The target is the DUF4440 domain-containing protein from Algoriphagus.

Target sequence: MKQCIRNLILGFTLLLGIATQQSNAQLSEEQYKVLSSMYDGTSVELFEYTIEAKLWSKFLNSKDLDFYKIATCYFFDDDFMIASQEVEAKLWGARSKRLEKKKLPDAIELIESYELASVRITEPVIVGKYAFVFQEAEDNQFLFILIKEDNIWSWQCYLQLYQEPFVDPSIR

Starting minibinder, the first baseline: MKLELTLEQVVALLDALDEQDEYDAEYGPVPPNDPAFPTYVPPKARKKTKKILREIYKELEAKQ

A model of the two together, with the target as the first chain:
């Protein structure tokens, strides 16, 4: 009897540990609403994990969001400027998270292979009424901006991001 | 709105959005997973943005 109880307690502890670890790797329901709106009606082959945005962390301190790009996105208020300043901080520490097919529209197919997926995204960053999603498509990188109006997310624009050239250390 | 625009800037923005209208008329709206422009405003948002920019144009023109 004592041995059986101790074994049950140990098994229970391991199960709880596993469950706790899995729950920390999930997007919120609001983040899934952003993704559903961004890809509404679109057949997409999306990488099944969110990617880390550290390669894009410099864009908010550079000319990547130049005047014409910001103005055409219809962001003529202080709330956007404040929100954009918070995006880098929220993404810098964000870890890769697995996307759950059941929480996405049927038209989105999750692809296990990083290389074979046609698009890859960061987790949505939500600041007030704005949402920011960094998308990698082929060799190009884009910032998608969505706005929430009347409790509905809608895709407002995308901007192509500039990357600083890197010299591969093996190719000097 | 907090972004201060000149007449020249407003015209340039409207011209850029007109180019996107012309593309969509020929080829259909740009899908989010296959971007065709460095900057793109989808049709519904573009219509709203153009309306606002035309009102800004009228205000700036009246100040000349």
């Amino acid at each position: 009897m004592k041995q059986c109880i101790r074994n049950l307690i140990l098994g229970f502890t391991l199960l709880l540990g596993i469950a706790t670890q899995q729950s920390n790797a999930q997007l919120s329901e609001e983040q899934y609403k952003v993704l559903s709106s961004m890809y509404d009606g679109t057949s997409v082959e999306l990488f099944e994990y969110t990617i880390e945005a550290k390669l894009w962390s410099k864009f908010l301190n550079s000319k990547d969001l130049d005047f014409y790009k910001i103005a055409t996105c219809y962001f003529f208020d202080d709330d956007f400027m404040i929100a954009s300043q918070e995006v880098e901080a929220k993404l810098w520490g964000a870890r890769s998270k697995r996307l759950e097919k059941k929480k996405l529209p049927d038209a989105i197919e999750l692809i296990e292979s990083y290389e074979l997926a046609s698009v890859r995204i960061t987790e949505p960053v939500i600041v007030g009424k704005y949402a920011f999603v960094f998308q990698e498509a082929e060799d190009n990188q884009f910032l998608f901006i969505l706005i929430k109006e009347d409790n509905i997310w809608s895709w407002q624009c995308y901007l192509q991001l500039y990357q600083e050239p890197f010299v591969d250390p093996s190719i000097r | 709105m907090k972004l201060e625009l000149t007449l020249e800037q407003v015209v340039a923005l409207l011209d850029a959005l007109d180019e996107q209208d012309e593309y969509d008329a020929e080829y259909g709206p740009v899908p989010p997973n296959d971007p065709a422009f460095p900057t793109y405003v989808p049709p519904k948002a573009r219509k709203k943005t153009k309306k606002i920019l035309r009102e800004i144009y009228k205000e700036l023109e009246a100040k000349q």

The structures and binding effects described here were all computed, not measured; they are plausible, but they are predictions only.

## Mutant 1: positions 39, 42 and 49

This mutant combined p.Thr39Val, p.Pro42Ala and p.Thr49Arg. In the baseline, the binder's Thr39, on its short strand, touched target Leu159; Pro42, in the following loop, lay against Trp155 and Gln156; and Thr49, in the second helix, met Tyr74.

It ranked better, and all three mutations were carried forward. Val39 now also reached Lys69 and Thr72, Ala42 added a backbone-to-backbone hydrogen bond with Gln156, and the Arg49 side chain hydrogen-bonded to the backbone of Thr72. Valine's more greasy surface may have helped, but the three changes can't be separated.

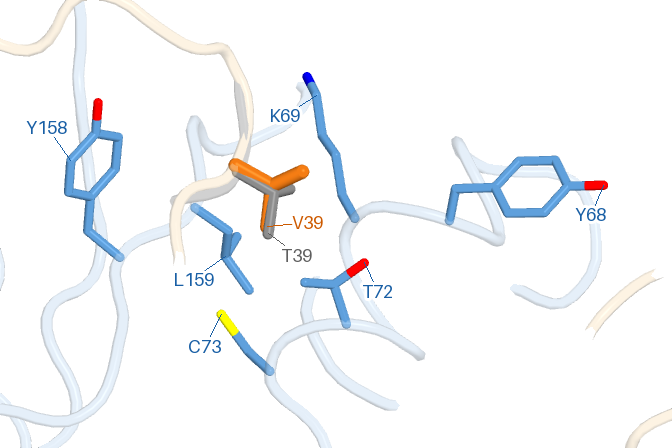
Close-up of p.Thr39Val, with the old side chain in gray, the new one in orange and target residues, including Lys69, Thr72 and Leu159, in blue. In every panel, a dashed line is a polar contact in that particular model; a bond that most other predictions lack is treated as absent in the text.

## Mutant 2: positions 31, 39, 45 and 56

Next came p.Pro31Lys, p.Val39Met, p.Ala45Asn and p.Ile56Met. Pro31, in the long loop, came only marginally near target Thr42. Val39 sat against Lys69, Thr72 and Leu159, while in helix 2 Ala45 touched Gln156 and Ile56 touched Phe76.

The mutant ranked worse, so the baseline stood. Asn45 gained a side-chain hydrogen bond to Gln156, but Met39 lost Lys69, Met56 moved to Phe75 and Lys31 found no lasting partner. Methionine, longer and more flexible, perhaps suited position 39 less well than compact valine.

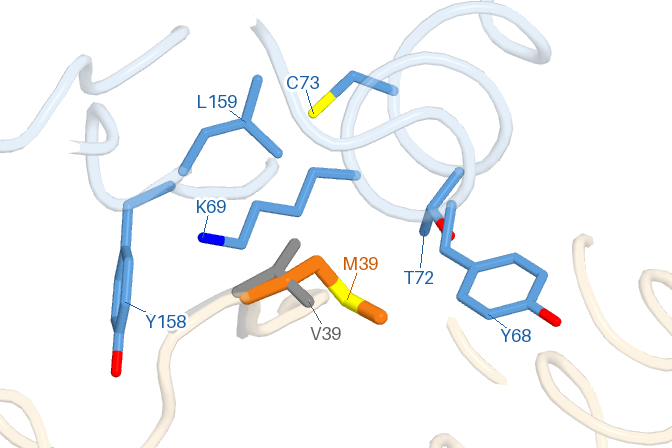
Close-up of p.Val39Met near target Lys69, Thr72 and Leu159.

## Mutant 3: positions 36, 38 and 49

Here p.Ala36Asn and p.Pro38Gln altered the loop, and p.Arg49Lys altered helix 2. Ala36 and Pro38 held the target through backbone hydrogen bonds, to Tyr158 and Gln160 respectively; the Arg49 side chain bonded to the backbone of Thr72.

This ranked far worse and was dropped. Lys49 actually hydrogen-bonded to the backbone of Ala71, Thr72 and Tyr74, and Gln38 kept its backbone bond while touching Lys69. Asn36, however, lost its bond to Tyr158, and nearby Pro32 and Asn33 lost theirs to Gln135 and Ser43. The loosened loop is the likelier cause.

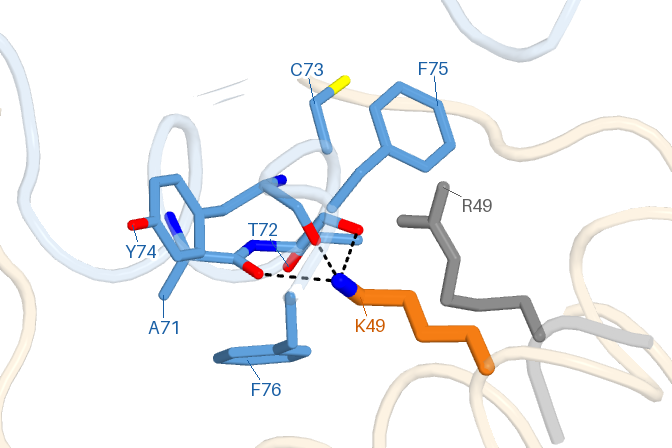
Close-up of p.Arg49Lys beside target Ala71, Thr72 and Tyr74.

## Mutant 4: positions 16, 31, 33 and 38

The mutations were p.Ala16Ile in helix 1 and p.Pro31Thr, p.Asn33Ala and p.Pro38Glu in the loop. Ala16 had no steady contact and Pro31 almost none. Asn33 met Thr42 and Val44 and hydrogen-bonded through its side chain to the backbone of Ser43; Pro38 had its backbone bond with Gln160.

The mutant ranked better and became the baseline, with all four changes kept. Ile16 reached Tyr68, and Glu38 formed a salt bridge with Lys69 while retaining the backbone bond. Ala33 kept only Val44, and Thr31 added little. The new pairing of opposite charges is a plausible contributor, though not an isolated one.

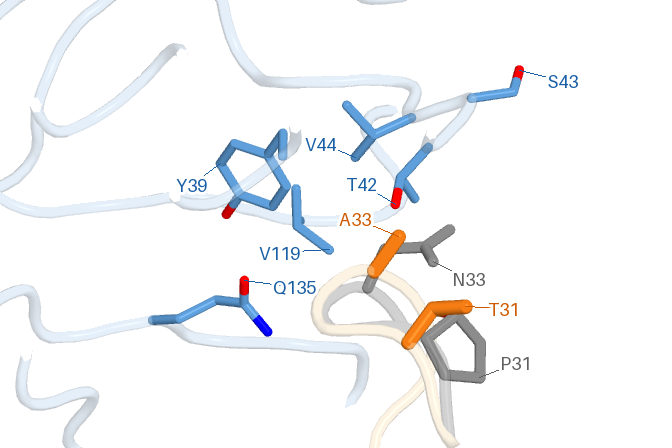
Close-up of p.Asn33Ala and p.Pro31Thr near target Tyr39, Thr42, Ser43 and Val44.

## Mutant 5: position 22

The single mutation p.Glu22Arg reversed a charge in helix 1, at a residue without steady target contact.

The mutant ranked level with the baseline, which was kept. Arg22 made no steady contact either, consistent with a position that has little direct say in binding.

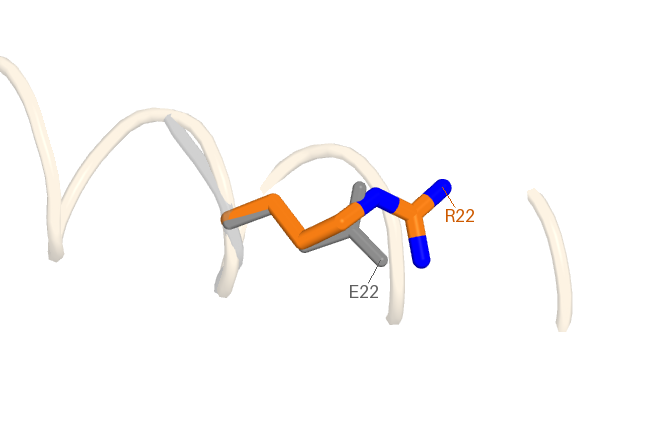
Close-up of p.Glu22Arg, with no target residue close enough to be drawn.

## Mutant 6: positions 34, 36 and 48

This one carried p.Asp34Asn, p.Ala36Glu and p.Lys48Arg. Asp34 had no steady contact, Ala36 gave its backbone bond to Tyr158, and Lys48, in helix 2, formed a salt bridge with target Glu149.

There was no real change in rank, and the baseline stayed. Glu36 preserved the backbone bond and Arg48 the salt bridge, as might be expected when one positive side chain replaces another.

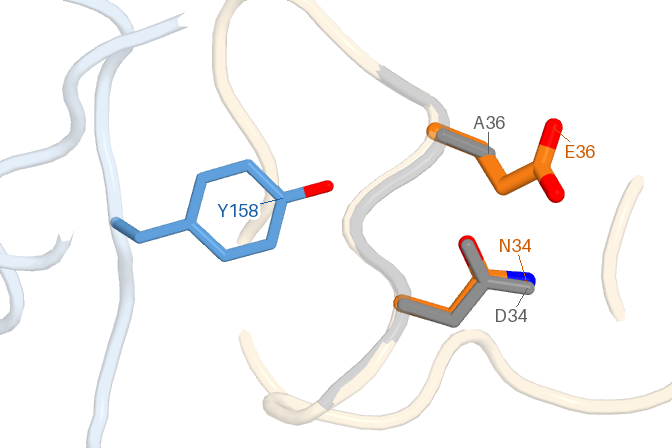
Close-up of p.Ala36Glu and p.Asp34Asn near target Tyr158.

## Mutant 7: positions 16, 36 and 56

The set was p.Ile16Ala, p.Ala36Tyr and p.Ile56Met. Ile16 touched Tyr68, Ala36 bonded to Tyr158 through its backbone, and Ile56 lay against Phe76.

Again the rank was about the same, and nothing was carried forward. All three replacements kept the original contacts. Since Ala16 still met Tyr68, isoleucine's extra bulk there may matter little.

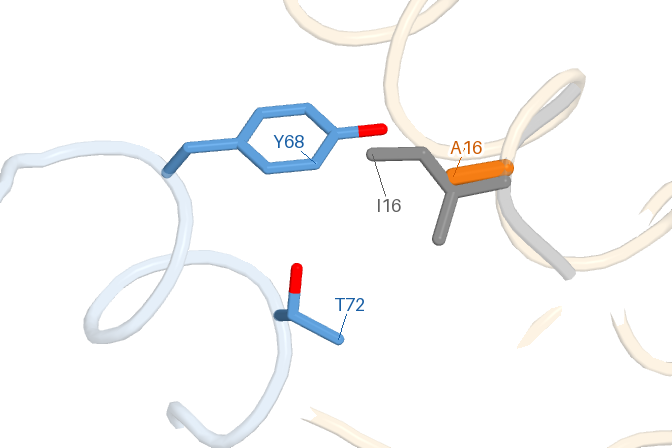
Close-up of p.Ile16Ala near target Tyr68 and Thr72.

## Mutant 8: positions 13, 32, 35 and 38

Four contact residues changed: p.Leu13Phe, p.Pro32Asp, p.Pro35Phe and p.Glu38Leu. Leu13, in helix 1, touched Tyr68, Ala71 and Thr72. Pro32 sat among Met38, Tyr39, Phe144 and Trp155, with a backbone bond to Gln135; Pro35 met Phe142 and Tyr158; Glu38 paired with Lys69.

The mutant ranked far worse, and the baseline held. The whole binder shifted. Phe13 kept only Ala71, Asp32 was left with a marginal approach to Thr42, Phe35 exchanged Tyr158 for Asn140, and Leu38 could not replace the salt bridge. A charged aspartate probably sits poorly among aromatic residues, but the damage can't be assigned to one change.

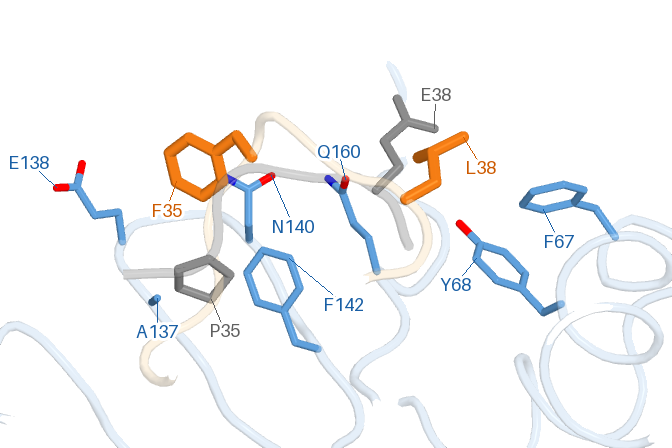
Close-up of p.Glu38Leu and p.Pro35Phe near target Asn140, Phe142 and Gln160.

## Mutant 9: positions 17, 33 and 41

The mutations were p.Leu17Ser in helix 1, p.Ala33His in the loop and p.Val41Tyr on the strand. Leu17 scarcely met Thr72, Ala33 touched Val44, and Val41 had weak contacts with Thr72, Gln156 and Cys157.

It ranked far worse and was set aside. His33 gained Tyr39 and Thr42, and Tyr41 settled on Thr72, yet Leu3's backbone bond to Tyr74 disappeared. The added bulk may have disturbed the fit; the local contacts alone don't explain so large a drop.

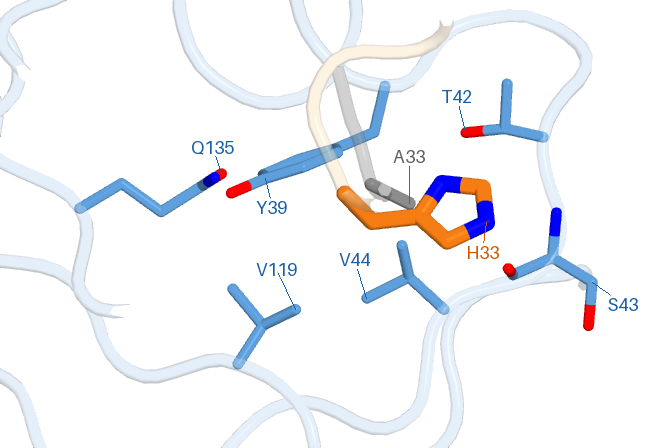
Close-up of p.Ala33His near target Tyr39, Thr42 and Val44.

## Mutant 10: positions 33, 38, 49 and 56

This mutant had p.Ala33Asn, p.Glu38Pro, p.Arg49Thr and p.Ile56Gln. Ala33 touched Val44, Glu38 paired with Lys69, the Arg49 side chain bonded to the backbone of Thr72 and Tyr74, and Ile56 met Phe76.

The rank was far worse, leaving the baseline unchanged. Asn33 recovered the bond to the backbone of Ser43, but Pro38 had no charge to offer Lys69, Thr49 lost both hydrogen bonds, and Gln56 had little hold on Phe76. Losing these polar links together probably outweighed the one regained.

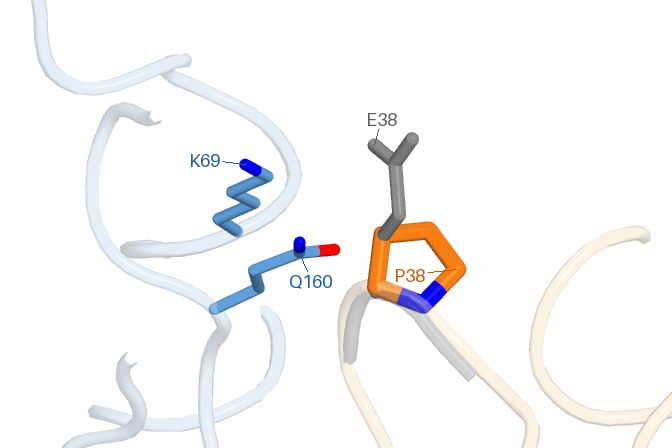
Close-up of p.Glu38Pro near target Lys69 and Gln160.

## Mutant 11: position 48

Here p.Lys48Arg was tried alone, at the helix 2 residue paired with Glu149.

The mutant ranked on a par with the baseline and was not adopted. Arg48 kept the salt bridge, so either positive side chain seems to serve.

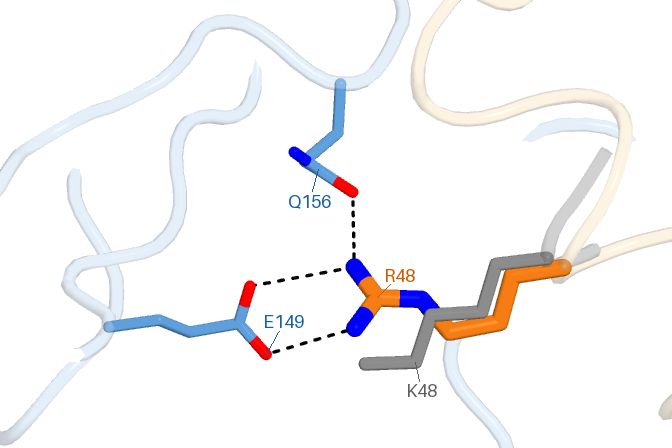
Close-up of p.Lys48Arg near target Glu149 and Gln156.

## Mutant 12: position 8

The lone mutation p.Glu8Asp shortened an acidic side chain in helix 1 that had no steady target contact.

Rank was essentially unchanged, and the baseline remained. Asp8 made no steady contact, so little direct effect would be expected.

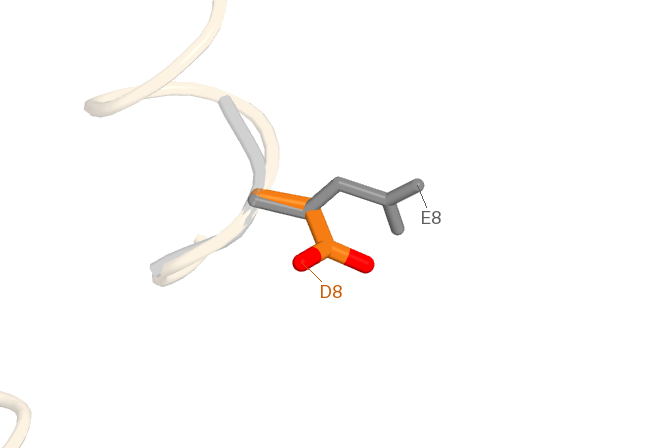
Close-up of p.Glu8Asp, with no target residue close enough to be drawn.

## Mutant 13: positions 3, 5, 39 and 49

The changes were p.Leu3Asn, p.Leu5Phe, p.Val39Ala and p.Arg49Phe. Leu3, near the start of the chain, touched Phe67, Ala71, Tyr74 and Phe76 and bonded to Tyr74 through its backbone; Leu5 met Phe67 and Phe76. Val39 and Arg49 held their usual places.

This ranked worse and was discarded. Asn3 and Phe5 lost all steady contact, Ala39 had little left, and Phe49 touched Ala71 without the hydrogen bonds. Polar asparagine was probably a poor substitute for leucine beside phenylalanines.

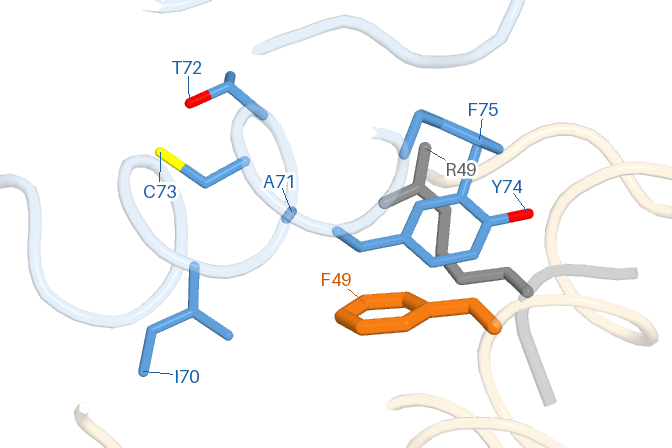
Close-up of p.Arg49Phe near target Ala71, Thr72 and Tyr74.

## Mutant 14: positions 3, 9, 38 and 39

Now p.Leu3Ile, p.Gln9Glu, p.Glu38Asp and p.Val39Pro were combined. Gln9, in helix 1, touched Phe67; Leu3, Glu38 and Val39 had the contacts already described.

The mutant ranked far worse, and the baseline stood. Glu9 kept Phe67, but Ile3 retained only Tyr74, Pro39 met Trp155 instead of its former partners, and Asp38 lost both salt bridge and backbone bond. Aspartate has the same charge but is shorter, which may have cost it Lys69.

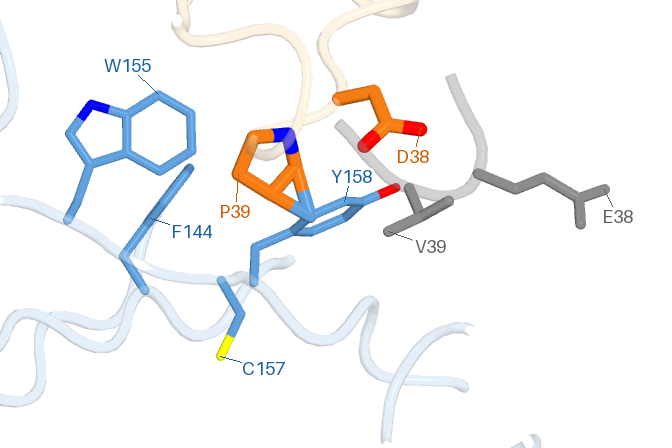
Close-up of p.Val39Pro and p.Glu38Asp near target Trp155 and Tyr158, with the old binder laid onto the new pose.

## Mutant 15: positions 27, 48, 49 and 56

This mutant joined p.Tyr27His, p.Lys48Arg, p.Arg49Thr and p.Ile56Met. Tyr27, in helix 1, had no steady contact; Lys48 paired with Glu149, Arg49 bonded to the target backbone, and Ile56 touched Phe76.

It ranked worse and went no further. Arg48 and Met56 kept their contacts, and His27 still had none. Thr49, too short and uncharged to replace arginine, lost the bonds to Thr72 and Tyr74, which makes it the leading suspect.

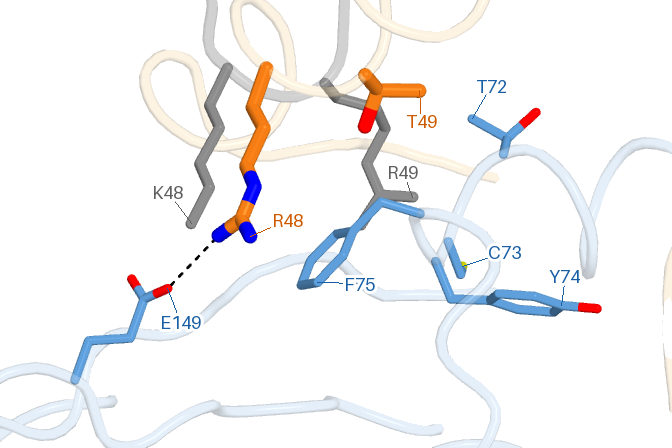
Close-up of p.Arg49Thr and p.Lys48Arg near target Thr72, Tyr74 and Glu149.

## Mutant 16: position 37

One loop mutation, p.Phe37Arg, was made. Phe37's one steady contact was a backbone hydrogen bond to Tyr158.

The mutant ranked better, and Arg37 joined the baseline. The backbone bond persisted and nearby Ala33 gained Tyr39, but the arginine side chain made no steady contact of its own. The gain belongs to this mutation, though the contacts don't explain it.

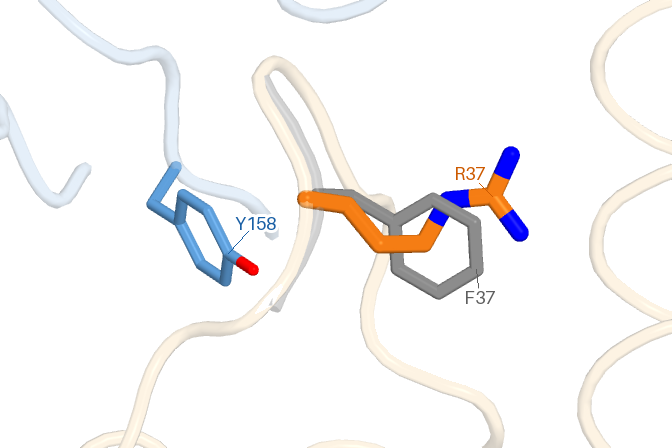
Close-up of p.Phe37Arg near target Tyr158.

## Mutant 17: positions 32, 38 and 41

The mutations were p.Pro32Ala, p.Glu38Phe and p.Val41Ala, affecting the loop residue among the aromatics, the partner of Lys69 and the lightly engaged strand residue.

The result ranked far worse, so the baseline was retained. Ala32 kept its backbone bond to Gln135 but lost Trp155; Ala41 touched Thr72; Phe38 lost both the salt bridge and the bond with Gln160. An uncharged ring cannot replace glutamate's pairing with lysine, a likely part of the loss.

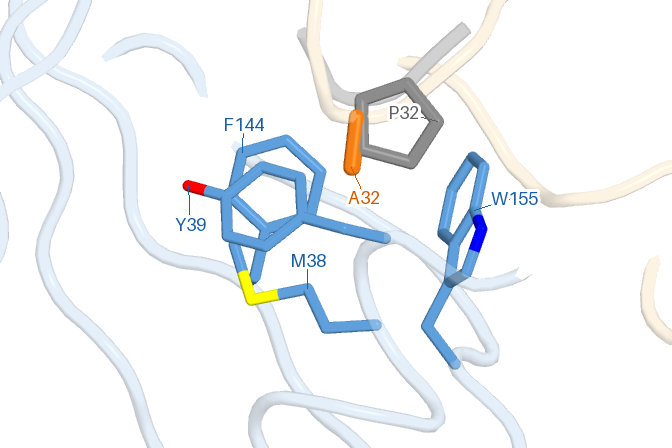
Close-up of p.Pro32Ala near target Met38, Tyr39, Phe144 and Trp155.

## Mutant 18: positions 9, 17, 37 and 49

Here p.Gln9Glu, p.Leu17Arg, p.Arg37Tyr and p.Arg49His came together. Gln9 touched Phe67, Leu17 scarcely met Thr72, Arg37 bonded through its backbone to Tyr158, and Arg49 through its side chain to the backbone of Thr72 and Tyr74.

The mutant ranked worse and was rejected. Glu9 and Tyr37 kept their contacts, and Arg17 gained a side-chain bond to the backbone of Thr72. His49, shorter than arginine, lost its bonds, which may have outweighed that gain.

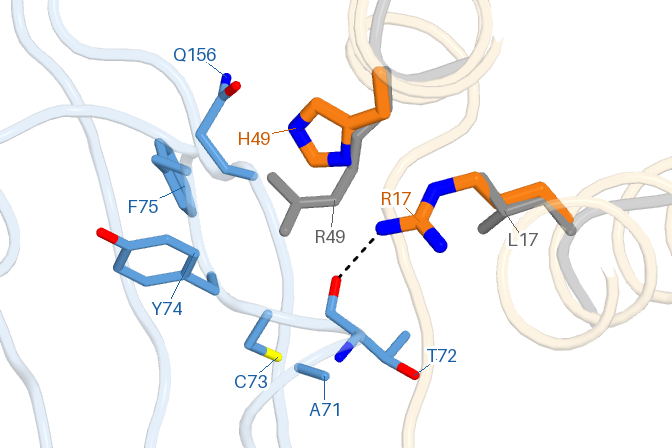
Close-up of p.Arg49His and p.Leu17Arg near target Thr72, Tyr74 and Gln156.

## Mutant 19: positions 3, 5, 16 and 32

The set was p.Leu3Val, p.Leu5Phe, p.Ile16Tyr and p.Pro32Val, all at residues touching the target's greasy or aromatic surface.

It ranked far worse, and the baseline was unchanged. Phe5 and Tyr16 each gained a neighbor, Ala71 and Thr72 respectively. Val3, however, kept only Tyr74, and Val32 met Thr42 alone, losing the aromatic cluster and the bond to Gln135. Greasiness by itself was apparently not enough at 32.

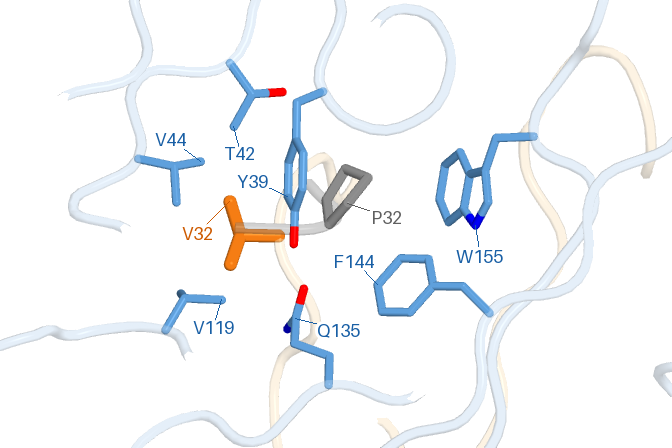
Close-up of p.Pro32Val near target Tyr39, Thr42, Gln135, Phe144 and Trp155.

## What this target wants from a binder

The baseline after p.Phe37Arg was the overall best, ranking far better than the start in the predictions.

Final design: MKLELTLEQVVALLDILDEQDEYDAEYGPVTPADPAREVYVAPKARKKRKKILREIYKELEAKQ

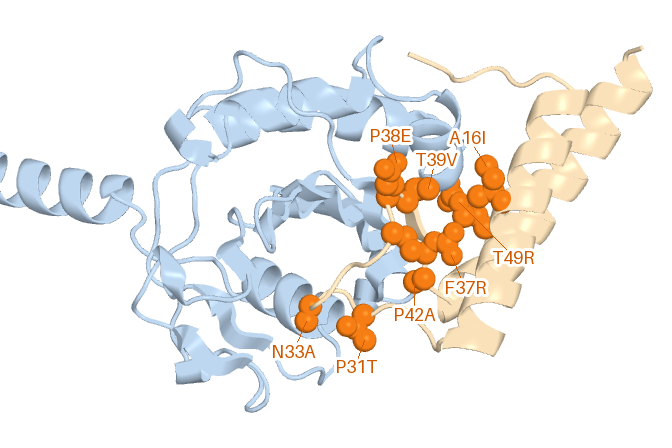
The whole final complex, with the target in pale blue, the binder in pale orange and the side chains that differ from the start as orange spheres.

The predictions favor a compact, greasy loop residue at 32, against target Met38, Tyr39, Phe144 and Trp155. Proline served best; aspartate, alanine and valine all appeared in mutants that ranked far worse, though never alone. At 38 they favor glutamate, which pairs with Lys69: leucine, proline, aspartate and phenylalanine all coincided with large losses, again in company.

Position 49 favors arginine, bonded to the backbone of Thr72 and Tyr74. Lysine, threonine, phenylalanine and histidine all came in lower-ranked mutants, although lysine kept such bonds and its loop changes may be to blame. Leucine at 3 and valine at 39 look similarly well suited to their greasy surroundings, with the same caution about combined changes.

Arginine at 37 has the clearest individual support, if not an explanation. A positive charge at 48, lysine or arginine, suits Glu149. Positions 8 and 22 appear permissive. What to avoid, on this evidence, is charge among the aromatics around 32, loss of the acid at 38, and loop changes that cost the backbone bonds to Gln135 and Tyr158.